# Reading a nanobody's interface with Archease

Our starting design is a nanobody that sits against a helix of its target, Archease from Pseudomonadota. Every structure and change in binding here comes from a prediction model, not from the lab.

The target: MADIGVRGFGSTPEEAFAQTAVAMTAVICNPNHVDPREKMTIEVEREDGDSLEDLLVDFLNAVIYEMAVRGMLFSRFQVTIDDHRLKADCWGEPVDRQKHQPAVEVKGATYTELKVGQTEDGQWMAQCILDV

The starting nanobody: QVQLVESGGGLVQAGGSLRLSCAASGAKGEIYVVTWFRQAPGKEREFVAAVFGGGRVKTYLPSVKGRFTISRDNAKNTVYLQMSSLKPEDTAVYYCGGHDEKSPSRPPDPDYWGQGTQVTVSS

Computed backbone of the complex, before any changes:
């Protein structure tokens, strides 16, 4: 079983989430070859007791779902988190096998090595293991 | 053996509302993703809306966003599609599909399908 870890950093949790999603695309293909031409929006409802870790897994799985349903790849993300939801704008384009040369299919984001927190430098870090 | 049963379809005038239900029965356990699709005569099956993550994540076809709302009642193992501001182009057979894997990596290919319910919107 091939499992691949993804990790994103940022000055905010939102930036770390966005960079983790870019890292997920990087598992599939070179994100620089995915033009951010088409926008879509993802929303994850937040309930009392939901952690940033819960939101990360739900967010990544929502991106995976949208890639599969729409036949798209995404290379740019803008994430907003408040008390009630996570909202993400995602930019990308339809998969083109010649252009993108996808290496794997990401099957899901897991709770394995799931963490959202600050490093010693005060940066935010978000990570988990992907099932490929 | 899991069965999905759609209900709530019918004939409605443009601007009207309908609520579709997708009830799961048979096998014990949670269907992780429930997706509504629709198919008009002579057209390919089209994604409409999906709910997963215990009801926390919802996604919609852009042309129905703001008019349709998907929701889940976990106690009844039932998913609803509330359709408002209906238009003649919403006329189709509506199907629910279920996926019982916790990973959404193959979401357009549900493990279980319902029989469909007809929605007809007249002008």
């Amino acid at each position: 079983m091939a499992d691949i870890g993804v990790r994103g950093f940022g000055s905010t949790p939102e930036e770390a989430f966005a960079q983790t999603a870019v890292a997920m695309t990087a598992v599939i293909c070179n994100p620089n070859h995915v033009d951010p031409r088409e926008k879509m929006t993802i929303e994850v409802e937040r309930e009392d007791g939901d952690s940033l870790e819960d939101l990360l897994v739900d967010f990544l799985n929502a991106v995976i779902y949208e890639m599969a349903v729409r036949g798209m790849l995404f290379s740019r993300f803008q994430v907003t988190i408040d008390d009630h939801r996570l909202k993400a704008d995602c930019w990308g384009e339809p998969v083109d096998r010649q252009k993108h040369q996808p290496a794997v299919e990401v099957k899901g984001a897991t709770y394995t090595e799931l963490k959202v927190g600050q490093t010693e430098d005060g940066q935010w870090m978000a990570q988990c293991i992907l099932d490929v | 053996q899991v069965q999905l049963v759609e209900s709530g379809g019918g004939l409605v005038q443009a601007g009207g509302s309908l609520r579709l239900s997708c009830a799961a029965s048979g096998a014990k356990g949670e269907i992780y993703v429930v997706t509504w699709f629709r198919q008009a005569p002579g057209k390919e099956r089209e994604f409409v809306a999906a709910v997963f993550g215990g009801g926390r994540v919802k996604t919609y076809l852009p042309s129905v966003k703001g008019r349709f709302t998907i929701s889940r009642d976990n106690a009844k193992n039932t998913v609803y599609l509330q359709m408002s501001s209906l238009k003649p182009e919403d006329t189709a057979v509506y199907y629910c599909g279920g996926h019982d894997e916790k990973s959404p990596s193959r979401p357009p290919d549900p493990d279980y399908w319902g029989q469909g319910t007809q929605v007809t919107v007249s002008s």

Numbering runs sequentially along each chain, not by an antibody scheme. All three binding loops and the framework gather around the target's helical Tyr65. CDR2 also pairs with a target strand at Glu45, while CDR3 reaches toward the target's Lys107.

## Thr35Phe and Ser103Phe

In our first candidate, both substitutions bring in rings. The binder's Thr35 hydrogen-bonds to the target's Tyr65, while Ser103 grazes the target's Lys107 and Gly108.

With this pair, predicted affinity drops sharply. No reliable pose emerges. A lost hydrogen bond or crowding by either ring could be responsible.

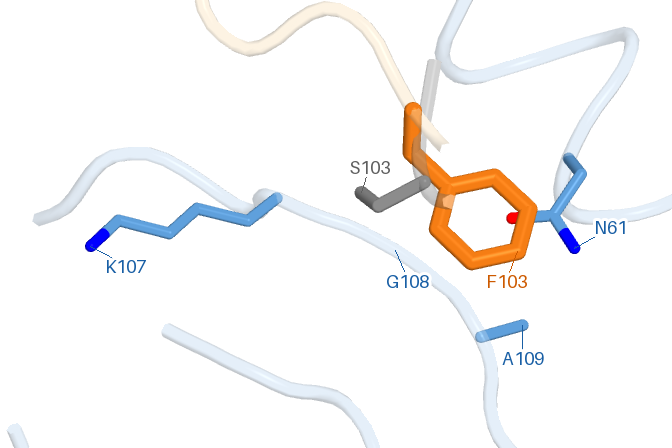
Ser103Phe beside target Asn61, Lys107, Gly108 and Ala109, with the old side chain gray, the new orange and target residues blue. In every panel, a dashed line is a polar contact in that particular model; the description keeps to bonds found in a majority of the models.

## Thr59Ala

Thr59, in CDR2, rests on the target's Tyr65 and Glu66 and hydrogen-bonds to the latter.

Predicted binding after Thr59Ala is worse than that of the running best. The model finds no convincing placement. Alanine has no hydroxyl and less surface, so it probably gives up both the bond and some packing.

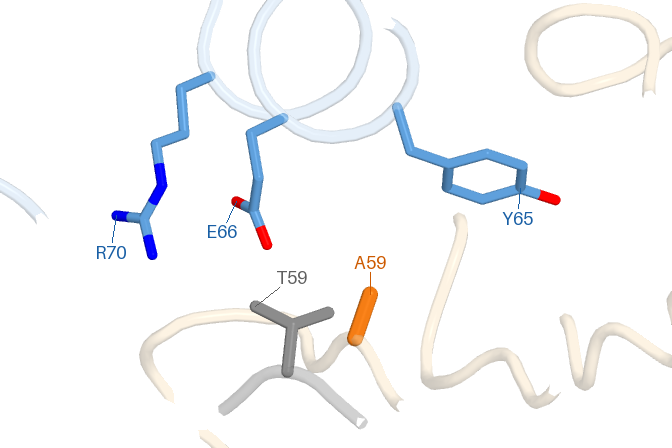
Thr59Ala with target Tyr65, Glu66 and Arg70.

## Val57Met

Nearby, the binder's Val57 lies against the target's strand at Val44.

Should it become methionine, recognition is expected to deteriorate. The pose is uncertain; perhaps a long, flexible chain suits this strand edge less well than compact, branched valine.

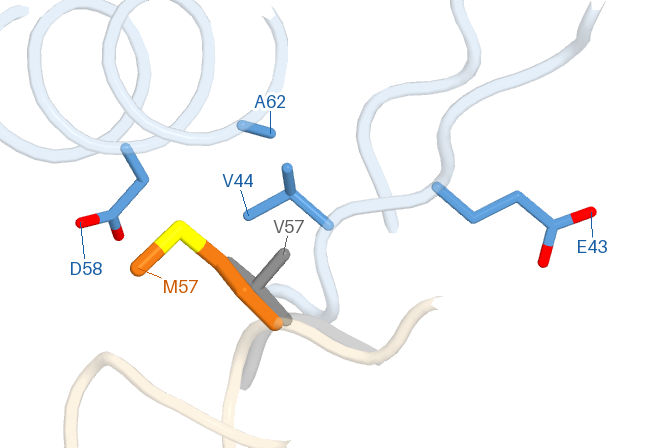
Val57Met with target Glu43, Val44, Asp58 and Ala62.

## Arg106Lys and Pro107Phe

Over in CDR3, Arg106 brushes the target's Glu105, and Pro107 sits on the target's Tyr65 and Ala68.

This variant gains predicted affinity and becomes the running best. Lys106 forms a salt bridge with the target's Glu105, Phe107 covers the target's Ile64 and Tyr65, and the binder's Thr59 adds a hydrogen bond to the target's Arg70. Charge pairing and greater nonpolar coverage may both help.

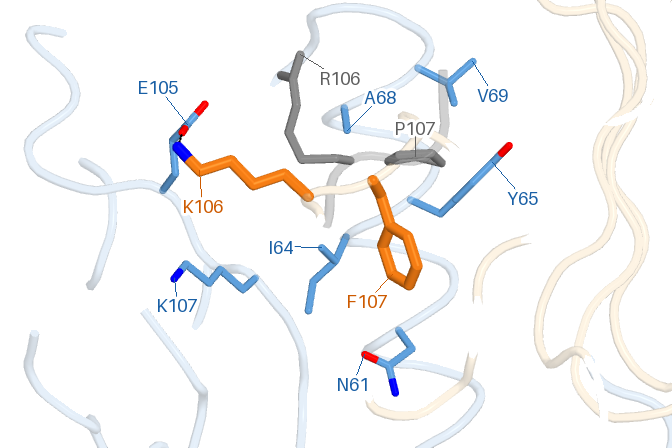
Pro107Phe and Arg106Lys with target residues including Ile64, Tyr65 and Glu105.

## Lys102Ser and Pro104Leu

In the design we now have, neither Lys102 nor Pro104 keeps steady contact with the target.

With both replaced, affinity will probably increase, so we carry them forward. Leu104 packs against the target's Asn61, Ile64 and Tyr65 and makes a backbone hydrogen bond with its Lys107, something proline, lacking an amide hydrogen, cannot donate. Ser102 only skims the target's Lys107 and Asp131.

The loop's other contacts shift too: Ser105 hydrogen-bonds to the target's Glu105, Lys106 loses its salt bridge, Phe107 trades the target's Ile64 for Val69, and Pro108 leaves the target's Ala68. Leucine is a plausible contributor, but the substitutions are not separated.

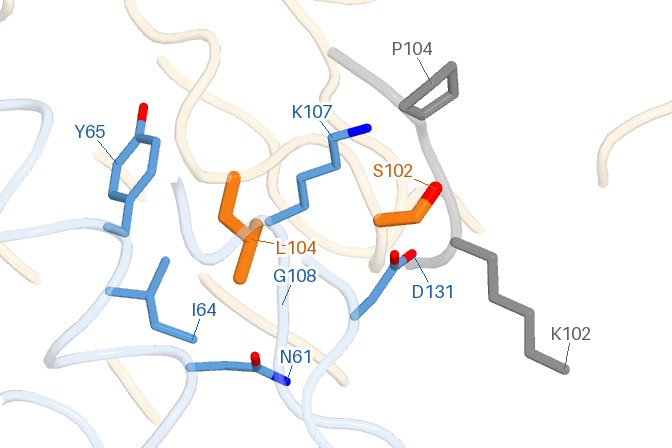
Pro104Leu and Lys102Ser near target Asn61, Ile64, Tyr65, Lys107 and Asp131, with the old binder laid onto the new pose.

## Tyr32His and Ser103Met

Tyr32, in CDR1, now hydrogen-bonds to the target's Asp58 and Asn61. Ser103 just reaches the target's Lys107.

Modelled binding is far worse than that of the running best, with no dependable pose. Histidine may be too short to reproduce tyrosine's bonds, or methionine too bulky for the loop.

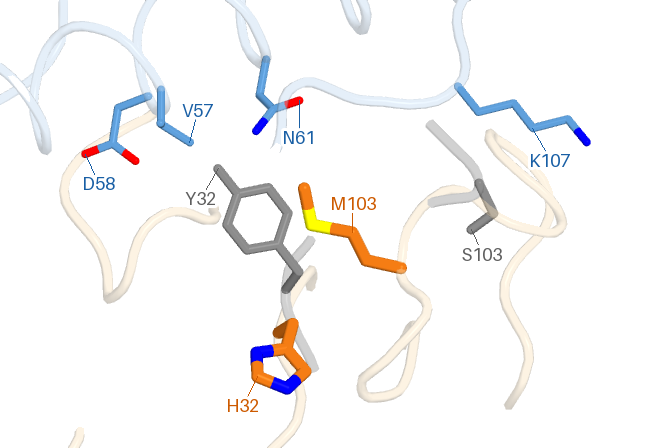
Tyr32His and Ser103Met with target Val57, Asp58, Asn61 and Lys107.

## Arg56Met and Ser105Pro

The binder's Arg56 pairs backbones with the target's Glu45 and forms a salt bridge to its Asp58. Ser105 bonds to the target's Glu105.

Should both change, recognition is predicted to deteriorate severely. No trustworthy complex appears. Methionine removes a charge facing acidic residues, and proline removes a hydroxyl while constraining the backbone; either could matter.

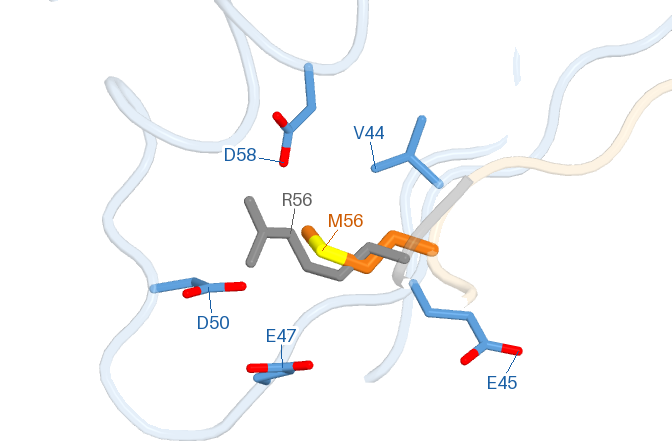
Arg56Met with target Val44, Glu45, Glu47, Asp50 and Asp58.

## Val33Ile and Phe52Gly

The binder's Val33 and Phe52 both press on the target's Tyr65, and Phe52 also covers its Ala62.

This variant loses a great deal of predicted affinity. Ile33 keeps the tyrosine contact, but Gly52 hardly reaches it. The pose shifts, and the binder's Tyr32 and Leu104 leave the target's Asn61. I suspect the cavity left by the ring, though isoleucine may contribute.

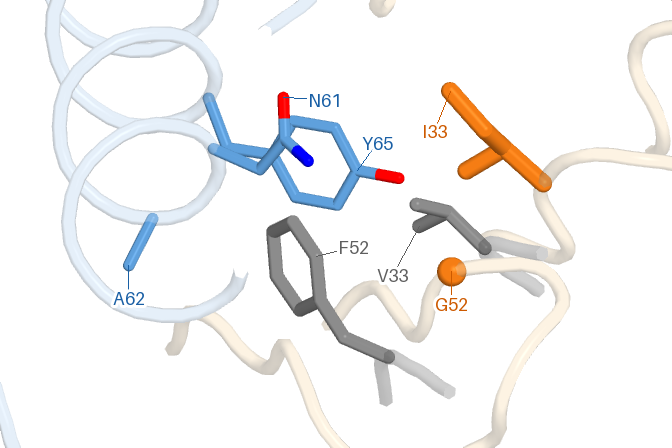
Phe52Gly and Val33Ile with target Asn61, Ala62 and Tyr65.

## Ser105Ile

Here only Ser105 changes, the binder residue that rests on and hydrogen-bonds to the target's Glu105.

With isoleucine there, affinity will probably fall steeply. The model cannot settle on a pose. A bulky hydrocarbon offers the glutamate no hydrogen bond, which suggests this spot prefers something small and polar.

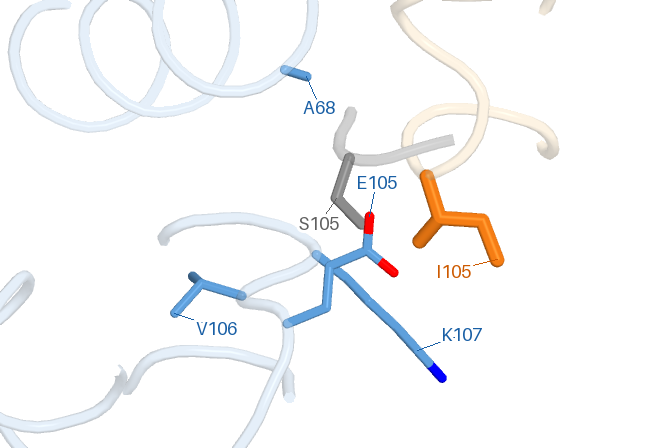
Ser105Ile with target Ala68, Glu105, Val106 and Lys107.

## His99Phe

His99, at the base of CDR3, packs against the target's Tyr65.

Computed binding after His99Phe is better, giving us a new running best. Phe99 keeps that contact, the binder's Phe52 gains the target's Asn61, and Ser102 hydrogen-bonds to the target's Asp131. A less polar ring probably suits the hydrophobic cluster around the tyrosine.

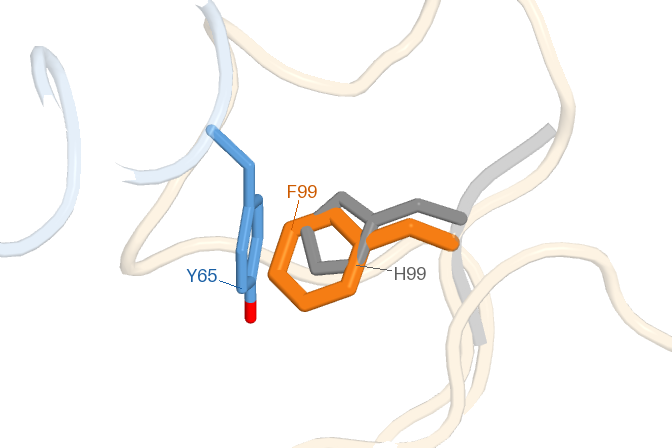
His99Phe with target Tyr65.

## Val57Ile and Ser105Gly

The binder's Val57 still touches the target's Val44, and Ser105 still bonds to its Glu105.

Should this pair be introduced, recognition is expected to deteriorate. Ile57 additionally reaches the target's Asp58 and Ala62, but Gly105 makes only glancing contact, and Ser102 loses its bond to the target's Asp131. The extra packing apparently cannot offset the missing hydrogen bonds.

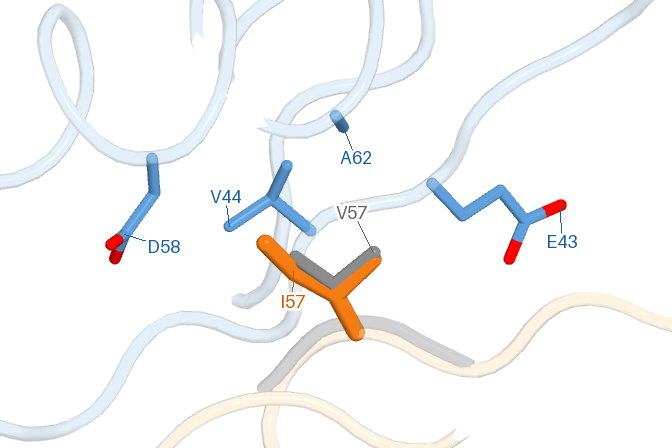
Val57Ile with target Glu43, Val44, Asp58 and Ala62.

## Val57Ile and Lys58Thr

Val57, lying on the target's Val44, now changes together with Lys58, which lightly touches the target's Glu43 and Glu45.

The variant loses much of its predicted affinity. Ile57 again spreads onto the helix, Thr58 makes no lasting contact, and Arg56 gains a salt bridge to the target's Glu47. Removing positive charge near an acidic strand may hurt, but the contacts don't explain so large a drop.

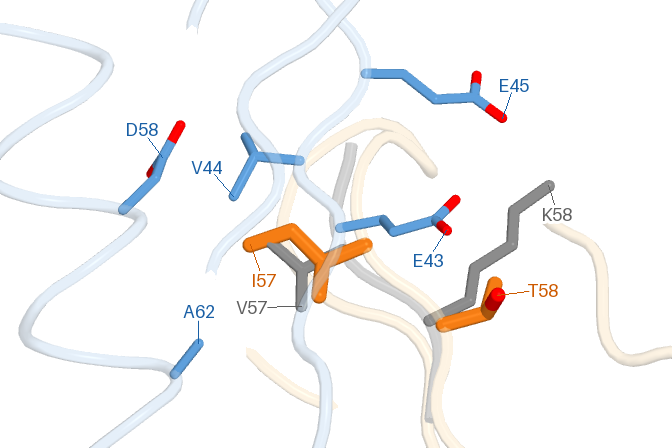
Val57Ile and Lys58Thr with target Glu43, Val44, Glu45, Asp58 and Ala62.

## Glu101Pro and Ser105Gly

Glu101, in CDR3, has no steady partner on the target, whereas Ser105 has the target's Glu105.

With these substitutions, affinity will probably decrease. Both new residues only graze the surface, and Leu104 lets go of the target's Ile64 and Tyr65. Losing serine's bond may loosen the loop, consistent with the earlier glycine candidate.

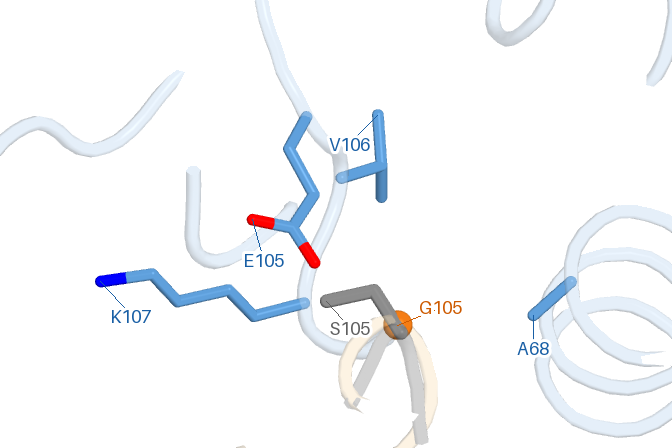
Ser105Gly with target Ala68, Glu105, Val106 and Lys107.

## Phe52Ser and Val57Ile

The binder's Phe52 now spans the target's Asn61, Ala62 and Tyr65, while Val57 meets its Val44.

Predicted binding is far below that of the running best, and no credible pose remains. Ile57 has allowed a pose before, so the missing ring is the likelier cause.

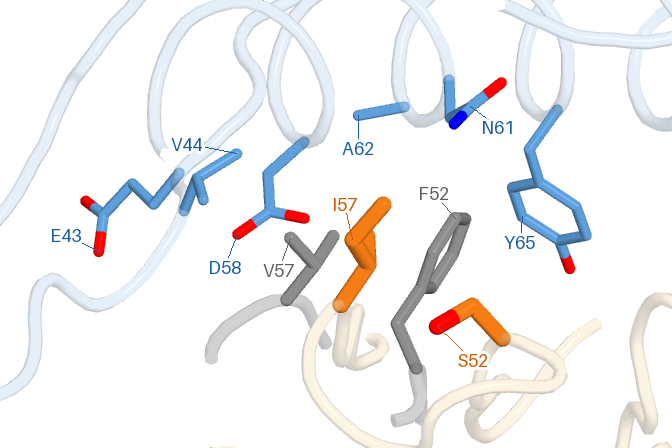
Val57Ile and Phe52Ser with target residues including Val44, Asn61, Ala62 and Tyr65.

## Glu101Pro and Pro108Val

Neither Glu101 nor Pro108 in CDR3 holds a steady target contact.

Should both be replaced, modelled recognition will deteriorate sharply. Val108 reaches the target's Val69 and Pro101 stays clear, but Phe99, Ser102 and Leu104 lose the target's Tyr65, Asp131 and Ile64, respectively. Moving a proline may reshape the loop.

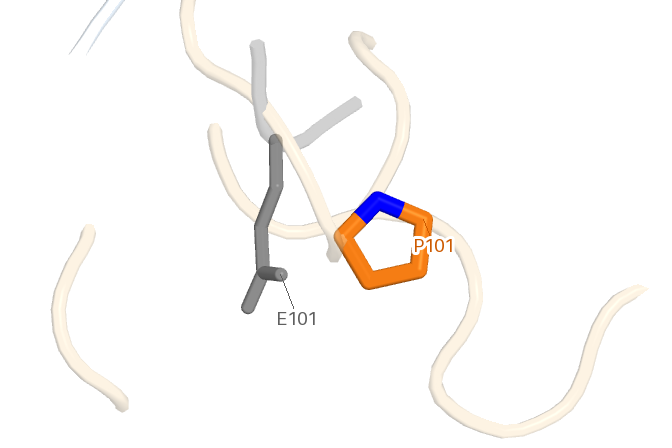
Glu101Pro, with the old binder laid onto the new pose and no target residue close enough to draw.

## Glu101Pro

Now the binder's Glu101, with no regular target contact, changes alone.

This variant roughly keeps its predicted affinity, and the running best stands. Pro101 brushes the target's Lys107 and Gly108, while Phe52 loses the target's Asn61. That tolerance points to Ser105Gly and Pro108Val as the likelier liabilities in the earlier pairs.

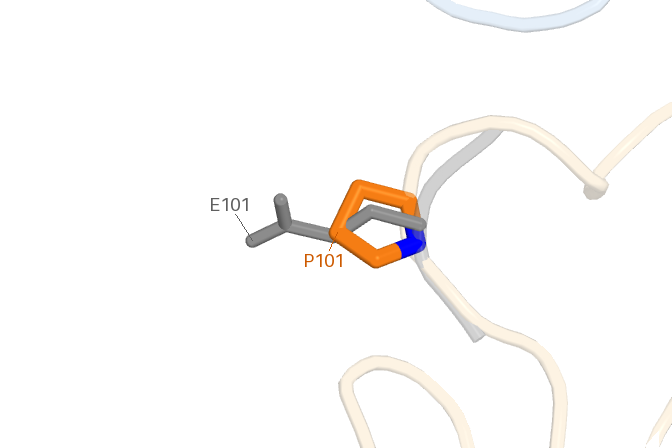
Glu101Pro, with no target residue near enough to show.

## Gly54Ser and Glu101Pro

Gly54, in CDR2, also lacks a steady target contact, as does Glu101.

With both changed, affinity will probably stay put, and we keep neither. Ser54 hydrogen-bonds to the target's Asp58 and Pro101 again skims the surface, but Ser102 loses the target's Asp131. The gain and loss may cancel.

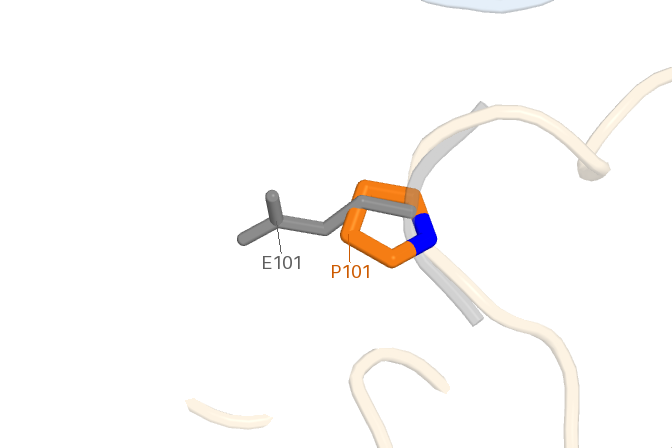
Glu101Pro, shown without target residues because none is close enough.

## What this target wants

The best design carries His99Phe, Lys102Ser, Pro104Leu, Arg106Lys and Pro107Phe, all in CDR3. Its modelled interface is confident, and it is predicted to bind far better than the start.

Its sequence: QVQLVESGGGLVQAGGSLRLSCAASGAKGEIYVVTWFRQAPGKEREFVAAVFGGGRVKTYLPSVKGRFTISRDNAKNTVYLQMSSLKPEDTAVYYCGGFDESSLSKFPDPDYWGQGTQVTVSS

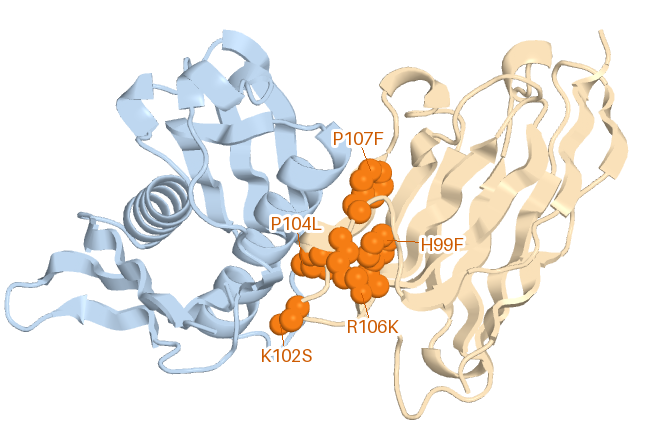
The whole final complex, with the target pale blue, the binder pale orange and side chains that differ from the start as orange spheres.

The predictions favor enclosing the target's Tyr65 and its helical neighbours with nonpolar side chains: rings at binder positions 52, 99 and 107, and leucine at 104. Around that core they favor polar partners, notably Thr59 for the target's Glu66 and Arg70, and Ser105 for its Glu105. They also support keeping Tyr32, Thr35 and the positive charges at 56 and 58, though these are only ever changed in pairs.

They disfavor methionine at 57, alanine at 59 and isoleucine at 105 and, less directly, glycine at 105, shrinking Phe52, enlarging Ser103 or replacing Pro108. Binder position 101 tolerates proline. Throughout, an added contact seems to help only when the hold on the helix and the surrounding polar bonds largely survive.